Designing a nanobody against a Sphingomonas VapC toxin

Target, a type II toxin-antitoxin system VapC family toxin from an unclassified Sphingomonas: MFYLDASAAVAAIAQEVHSEAMWQWLDEHAVDPILCSGWTGTEVASALSIKVRTGAYSMEDRVVAWNNWRRLRDASLADIAVIPEHFETATRFLDRPDLGLRAGDALHIAIAESGGLRLVTFDTQMADAALQLGVPVEAL

Starting binder, a 114-residue nanobody: QVQLQESGGGLVQAGGSLRLSCAASGSFIKYGMMGWYRQAPGKQREFVAISLMRGTDYAGSVKGRFTISRDNAKNTVYLQMNSLEPEDTAVYYCNVTYGVKAYWGQGTQVTVSA

The target site is mostly helical, running from Ala12 to Ile34 and from Tyr57 to Ser76. The nanobody meets it mainly through its three binding loops, CDR1 to CDR3. Numbering is sequential along each chain and follows no antibody scheme. All structures and binding effects here are computed, not measured. Each variant is built on and compared with the incumbent, the best design so far.

1. Would the Val100→Leu variant be a stronger or a weaker candidate for binding? Result: Much stronger, the prediction suggests, and it becomes the incumbent. In CDR3, valine rests against target Tyr57 and Asp61. Leucine, one carbon longer, keeps both and also reaches Ala14 and Ala65, probably filling nonpolar space that valine leaves empty. Contacts shift in CDR2 too: binder Met53 gains target Asp27 and binder Arg54 gains target Leu26, while binder Leu52 leaves target Arg71.

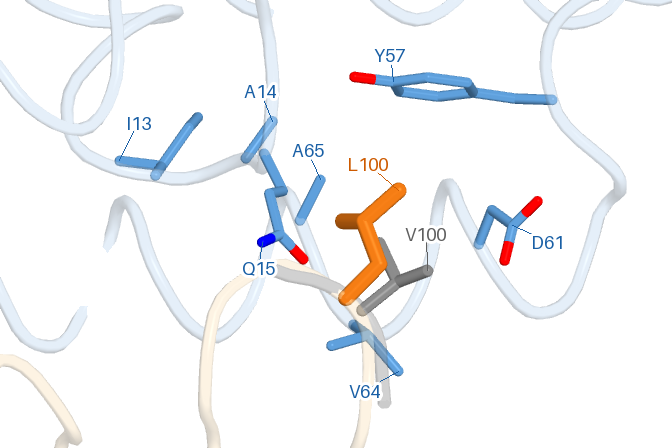
Val100→Leu, with the old side chain gray, the new one orange and target residues, including Ala14, Tyr57, Asp61 and Ala65, blue. Only one of the repeated predictions is pictured each time, with dashes for its possible hydrogen bonds; some don't hold up in repeat predictions, and the text doesn't count them.

2. Is binding gained or reduced with Gly99→Leu? Result: Predicted binding is greatly reduced, so Gly99 stays. This CDR3 glycine hydrogen-bonds through its backbone to target Asn68, whereas the leucine variant cannot be placed reliably on the target. A side chain here may crowd the interface or disfavor the backbone shape that makes the bond.

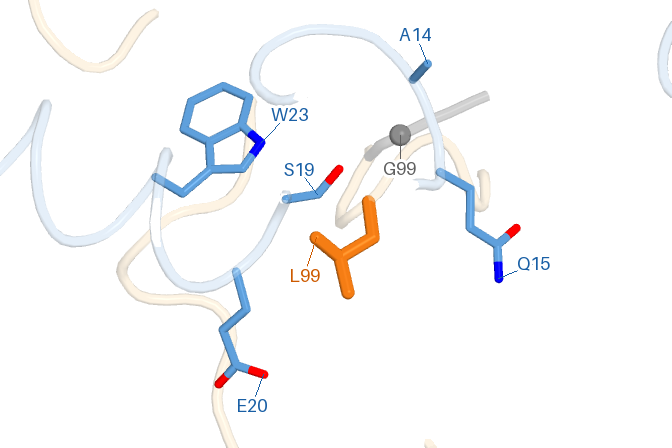
Gly99→Leu, shown with target Gln15, Glu20 and Trp23.

3. At best estimate, does Thr97→Val strengthen, weaken or preserve binding? Result: It weakens binding sharply, by this computed estimate, and is dropped. Threonine in CDR3 only grazes target Val64 and Asn68, while valine settles against Val64. These contacts do not explain the loss. The two side chains are similar in size, so the missing hydroxyl may matter.

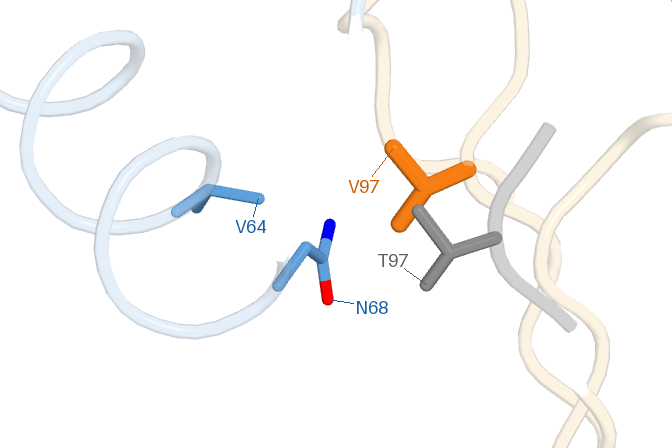
Thr97→Val, shown with target Val64 and Asn68.

4. Does Thr97→His cost anything in binding? Result: Yes, a great deal of predicted binding is lost, and Thr97 remains. Its light touch on target Val64 and Asn68 gives way to an uncertain placement of the binder. Histidine is polar but bulky and valine small but nonpolar, so the position may need both compactness and polarity.

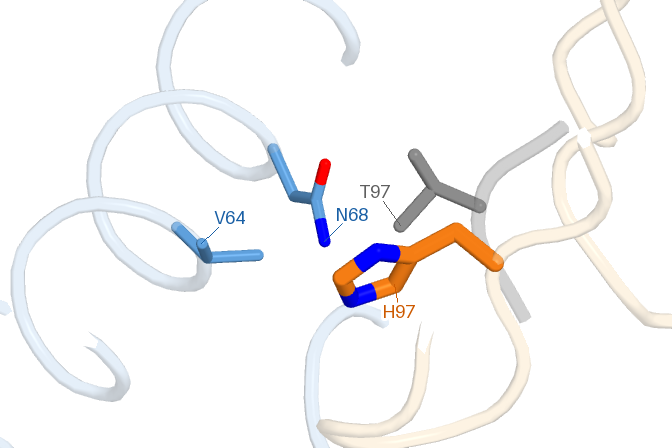
Thr97→His, shown with target Val64 and Asn68.

5. Does Leu100→Phe compromise recognition of the target? Result: Yes, modelled recognition is badly compromised, so leucine is kept. Leucine fits among target Ala14, Tyr57, Asp61 and Ala65, but no dependable complex emerges with phenylalanine. Both are hydrophobic, which suggests that the rigid ring is too large or too flat for this spot.

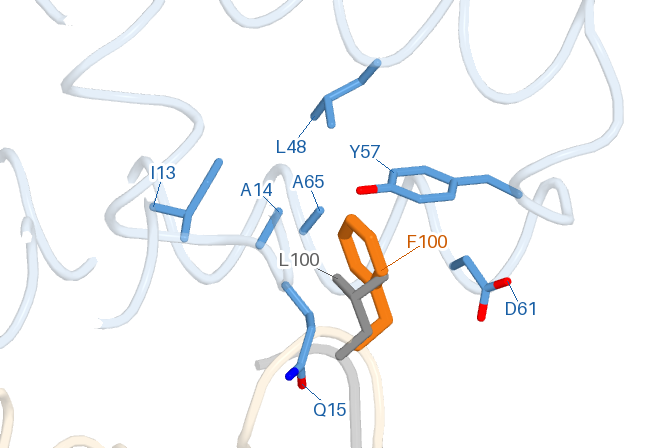
Leu100→Phe, shown with target Ala14, Leu48, Tyr57, Asp61 and Ala65.

6. How would binding shift if the binder took on Arg54→Tyr? Result: It is expected to weaken greatly, and the incumbent stands. This CDR2 arginine lies against target Leu26, Ala30, Ile34 and Ser76 and hydrogen-bonds to the backbone of His29, Asp32 and Ser76. Its own backbone also bonds to Ser76. With tyrosine, the binding arrangement is unresolved. A ring with one hydroxyl probably cannot replace arginine's flexible reach and multiple hydrogen-bond donors.

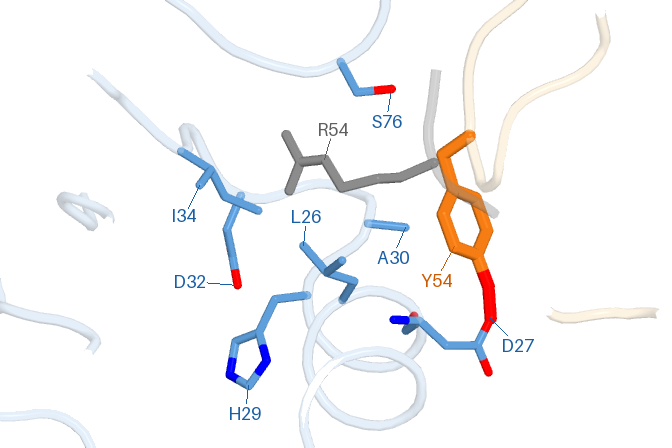
Arg54→Tyr, shown with target Leu26, His29, Asp32, Ile34 and Ser76.

7. Would the Gly55→Asp variant be a stronger or a weaker candidate? Result: Far weaker, as predicted binding goes, so it is set aside. The CDR2 glycine just brushes target Ala75 and Ser76, and the aspartate variant finds no convincing fit. Such slight contacts leave the loss unexplained, though the loop may depend on glycine's backbone freedom or tolerate a charge poorly.

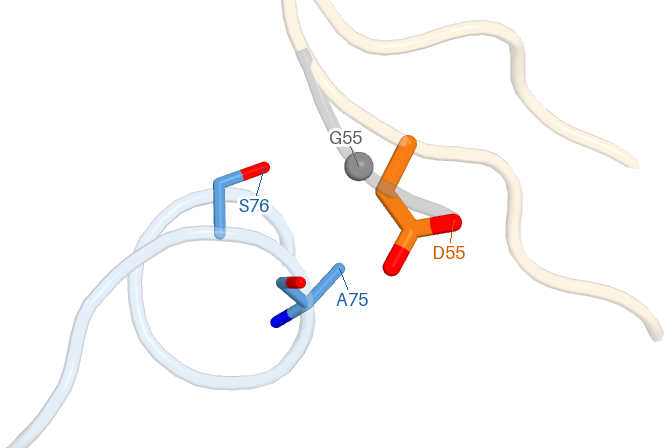
Gly55→Asp, shown with target Ala75 and Ser76.

8. Is binding gained or reduced with Ile50→Met/Leu52→Met? Result: Reduced in the prediction, and neither CDR2 change is kept. Ile50 sits against target Arg71, which Met50 hardly reaches. Leu52 contacts target Leu72 and Ala75, whereas Met52 turns to Arg71. Elsewhere, binder Tyr98 gains target Gln15, but target Asp27 loses its salt bridge to binder Lys30 and its contact with binder Met53. Branched side chains may seat this loop better than flexible methionines, though the two changes cannot be judged separately.

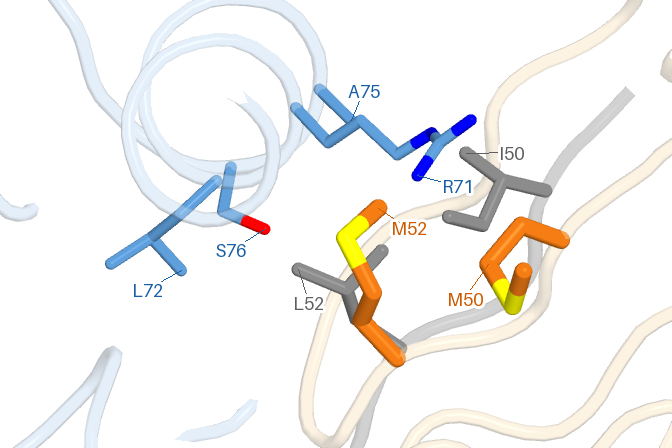
Ile50→Met/Leu52→Met, shown with target Arg71, Leu72, Ala75 and Ser76.

9. At best estimate, does Met33→Ile/Tyr98→Trp strengthen, weaken or preserve binding? Result: It weakens computed binding severely, leaving the incumbent in place. Met33 in CDR1 touches target Asn68, and Tyr98 in CDR3 leans on target Trp23. The variant's position is too uncertain to assign new contacts. Isoleucine's branching near the backbone, tryptophan's larger ring or both could be responsible.

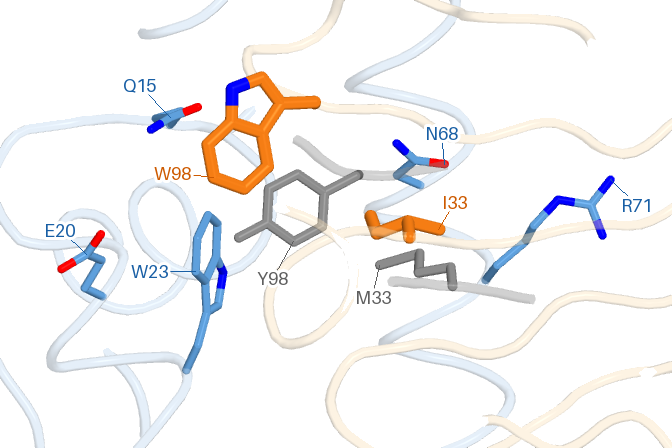
Met33→Ile/Tyr98→Trp, shown with target Glu20, Trp23, Asn68 and Arg71.

10. Does Met33→Phe/Asp57→Ser cost anything in binding? Result: No, it gains predicted binding, and both changes enter the incumbent. Phe33 keeps methionine's contact with target Asn68 and adds Arg71, whose charged group can pair well with an aromatic ring. In CDR2, Ser57 still touches target Ala75 but removes a negative charge close to target Asp74. Binder Tyr98 also gains a hydrogen bond to target Glu20, while binder Lys30 loses its salt bridge to target Asp27. Fuller packing and reduced repulsion are both plausible causes, and neither is tested alone.

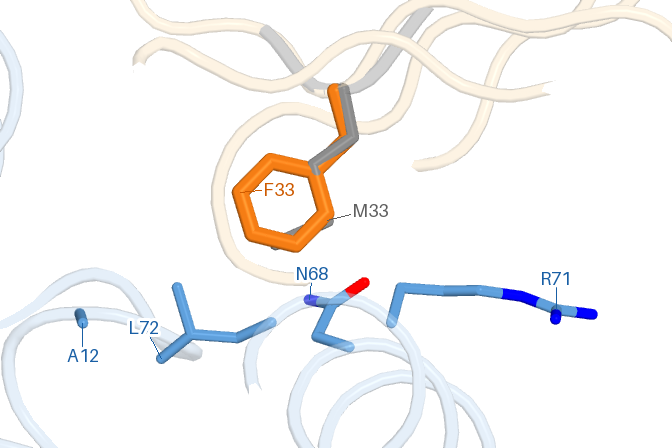
Met33→Phe, shown with target Ala12, Asn68, Arg71 and Leu72.

11. Does Ile50→Gly/Arg54→Asn compromise recognition? Result: Yes, predicted recognition suffers heavily, so both original CDR2 residues stay. No trustworthy complex is obtained. Glycine removes the side chain that meets target Arg71, and asparagine is probably too short to span the backbone of target His29, Asp32 and Ser76. Either loss might be enough.

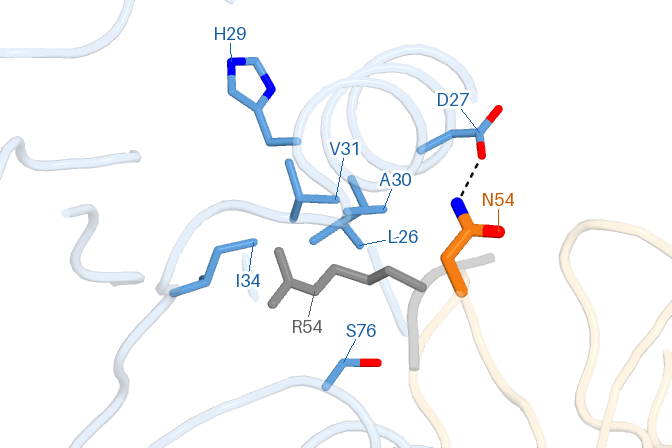
Arg54→Asn, shown with target Leu26, His29, Ala30, Ile34 and Ser76.

12. How would binding shift with Leu100→Tyr? Result: It is predicted to fall steeply, and Leu100 remains. Leucine's contacts with target Ala14, Tyr57, Asp61 and Ala65 give way to a poorly defined interface. Since both aromatic rings and the shorter valine fare much worse, this patch appears to suit a medium-sized aliphatic side chain.

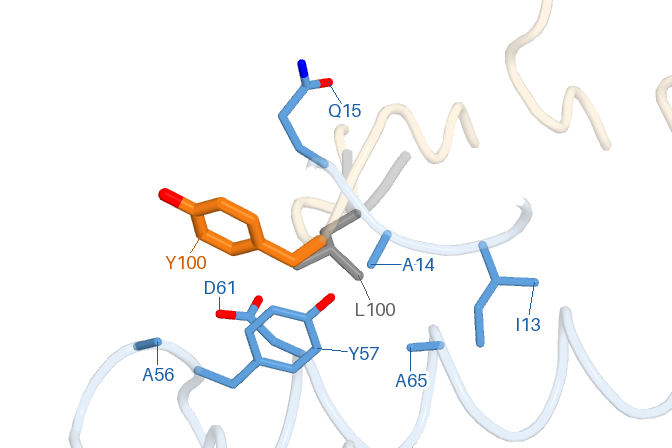
Leu100→Tyr, shown with target Ala14, Tyr57, Asp61 and Ala65.

13. Would the Phe33→Arg variant be a stronger or a weaker candidate? Result: Much weaker as modelled, so Phe33 is retained. The CDR1 ring lies against target Asn68 and Arg71, while the arginine variant has no reliable docking position. It probably gives up that packing and brings a second positive charge near Arg71.

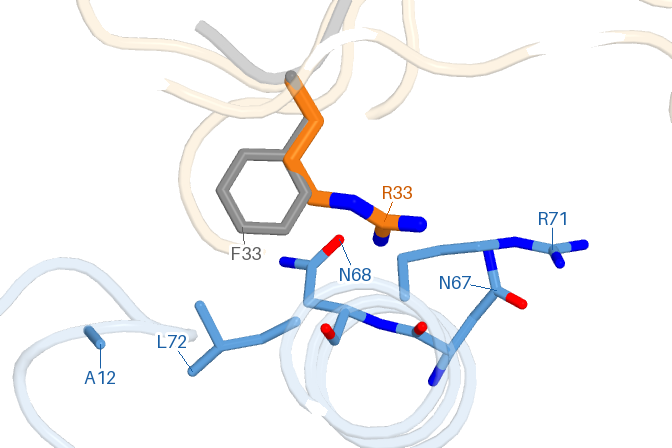
Phe33→Arg, with the variant laid onto the earlier design's pose beside target Asn68, Arg71 and Leu72.

14. Is binding gained or reduced with Ala102→Glu? Result: Gained in the prediction, making this the incumbent. Alanine in CDR3 has no consistent contact with the target, whereas glutamate forms a salt bridge with target Arg71. That arginine also gains hydrogen bonds from binder Thr97 and framework Tyr37, and loses its contact with framework Phe47. The opposite charge seems to help hold Arg71 in a polar network.

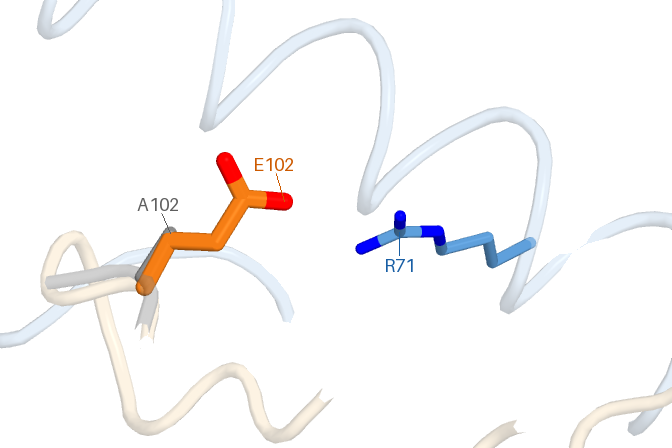
Ala102→Glu, shown with target Arg71.

15. At best estimate, does Tyr31→Ile/Gly99→Gln strengthen, weaken or preserve binding? Result: It weakens binding greatly, by the computed estimate, and neither change is adopted. Tyr31 in CDR1 covers target Trp23, Gln24 and Asp27, and the Gly99 backbone bonds to target Asn68. Where the variant sits is unclear. Isoleucine lacks the broad ring, and glutamine may disturb CDR3 as leucine at position 99 seems to, but their separate effects are unknown.

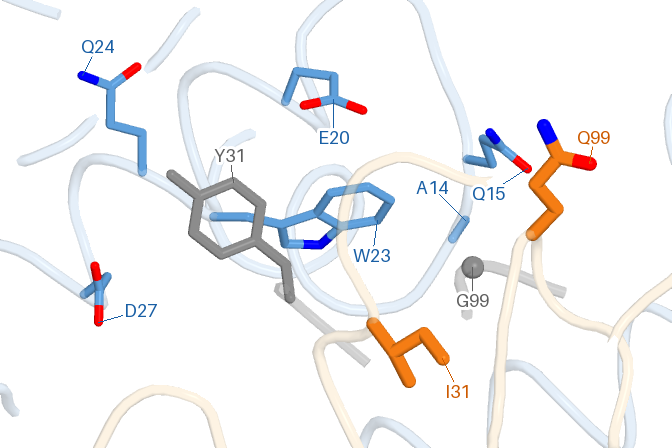
Tyr31→Ile/Gly99→Gln, with the variant laid onto the earlier design's pose beside target Gln15, Trp23, Gln24 and Asp27.

The best design overall carries Met33→Phe/Asp57→Ser/Val100→Leu/Ala102→Glu. Its interface is modelled with confidence, and its predicted binding is far better than that of the starting design.

Final sequence: QVQLQESGGGLVQAGGSLRLSCAASGSFIKYGFMGWYRQAPGKQREFVAISLMRGTSYAGSVKGRFTISRDNAKNTVYLQMNSLEPEDTAVYYCNVTYGLKEYWGQGTQVTVSA

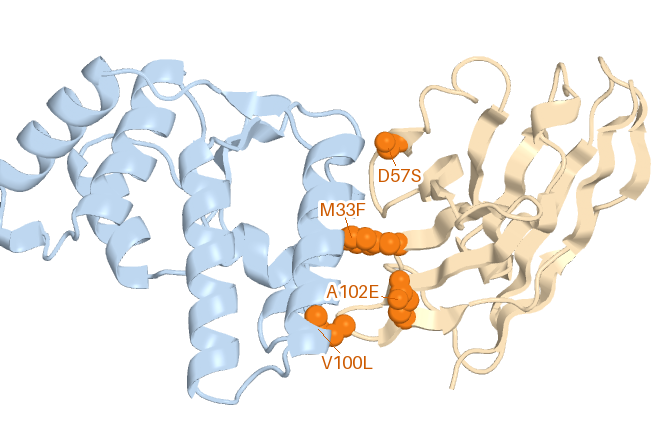
The whole final complex, with the target pale blue, the binder pale orange and side chains that differ from the start as orange spheres.

What does this target want from a binder? The predictions favor leucine at binder position 100 for the patch around target Ala14 and Ala65, and arginine at 54 to bond with the target backbone. Around target Arg71 they favor packing from binder Phe33 and Ile50, a negative charge at 102 and hydroxyl groups at 37 and 97. Binder Tyr31, Met53 and Tyr98 cover target Trp23, binder Leu52 meets target Leu72 and Ala75, and binder Lys30 again pairs with target Asp27 in the final model. A neutral residue at binder position 57 may help near target Asp74.

The predictions also favor leaving binder Gly55, Thr97 and Gly99 alone. They argue against aromatic rings at 100, a positive charge at 33, paired methionines at 50 and 52, and giving up Arg54.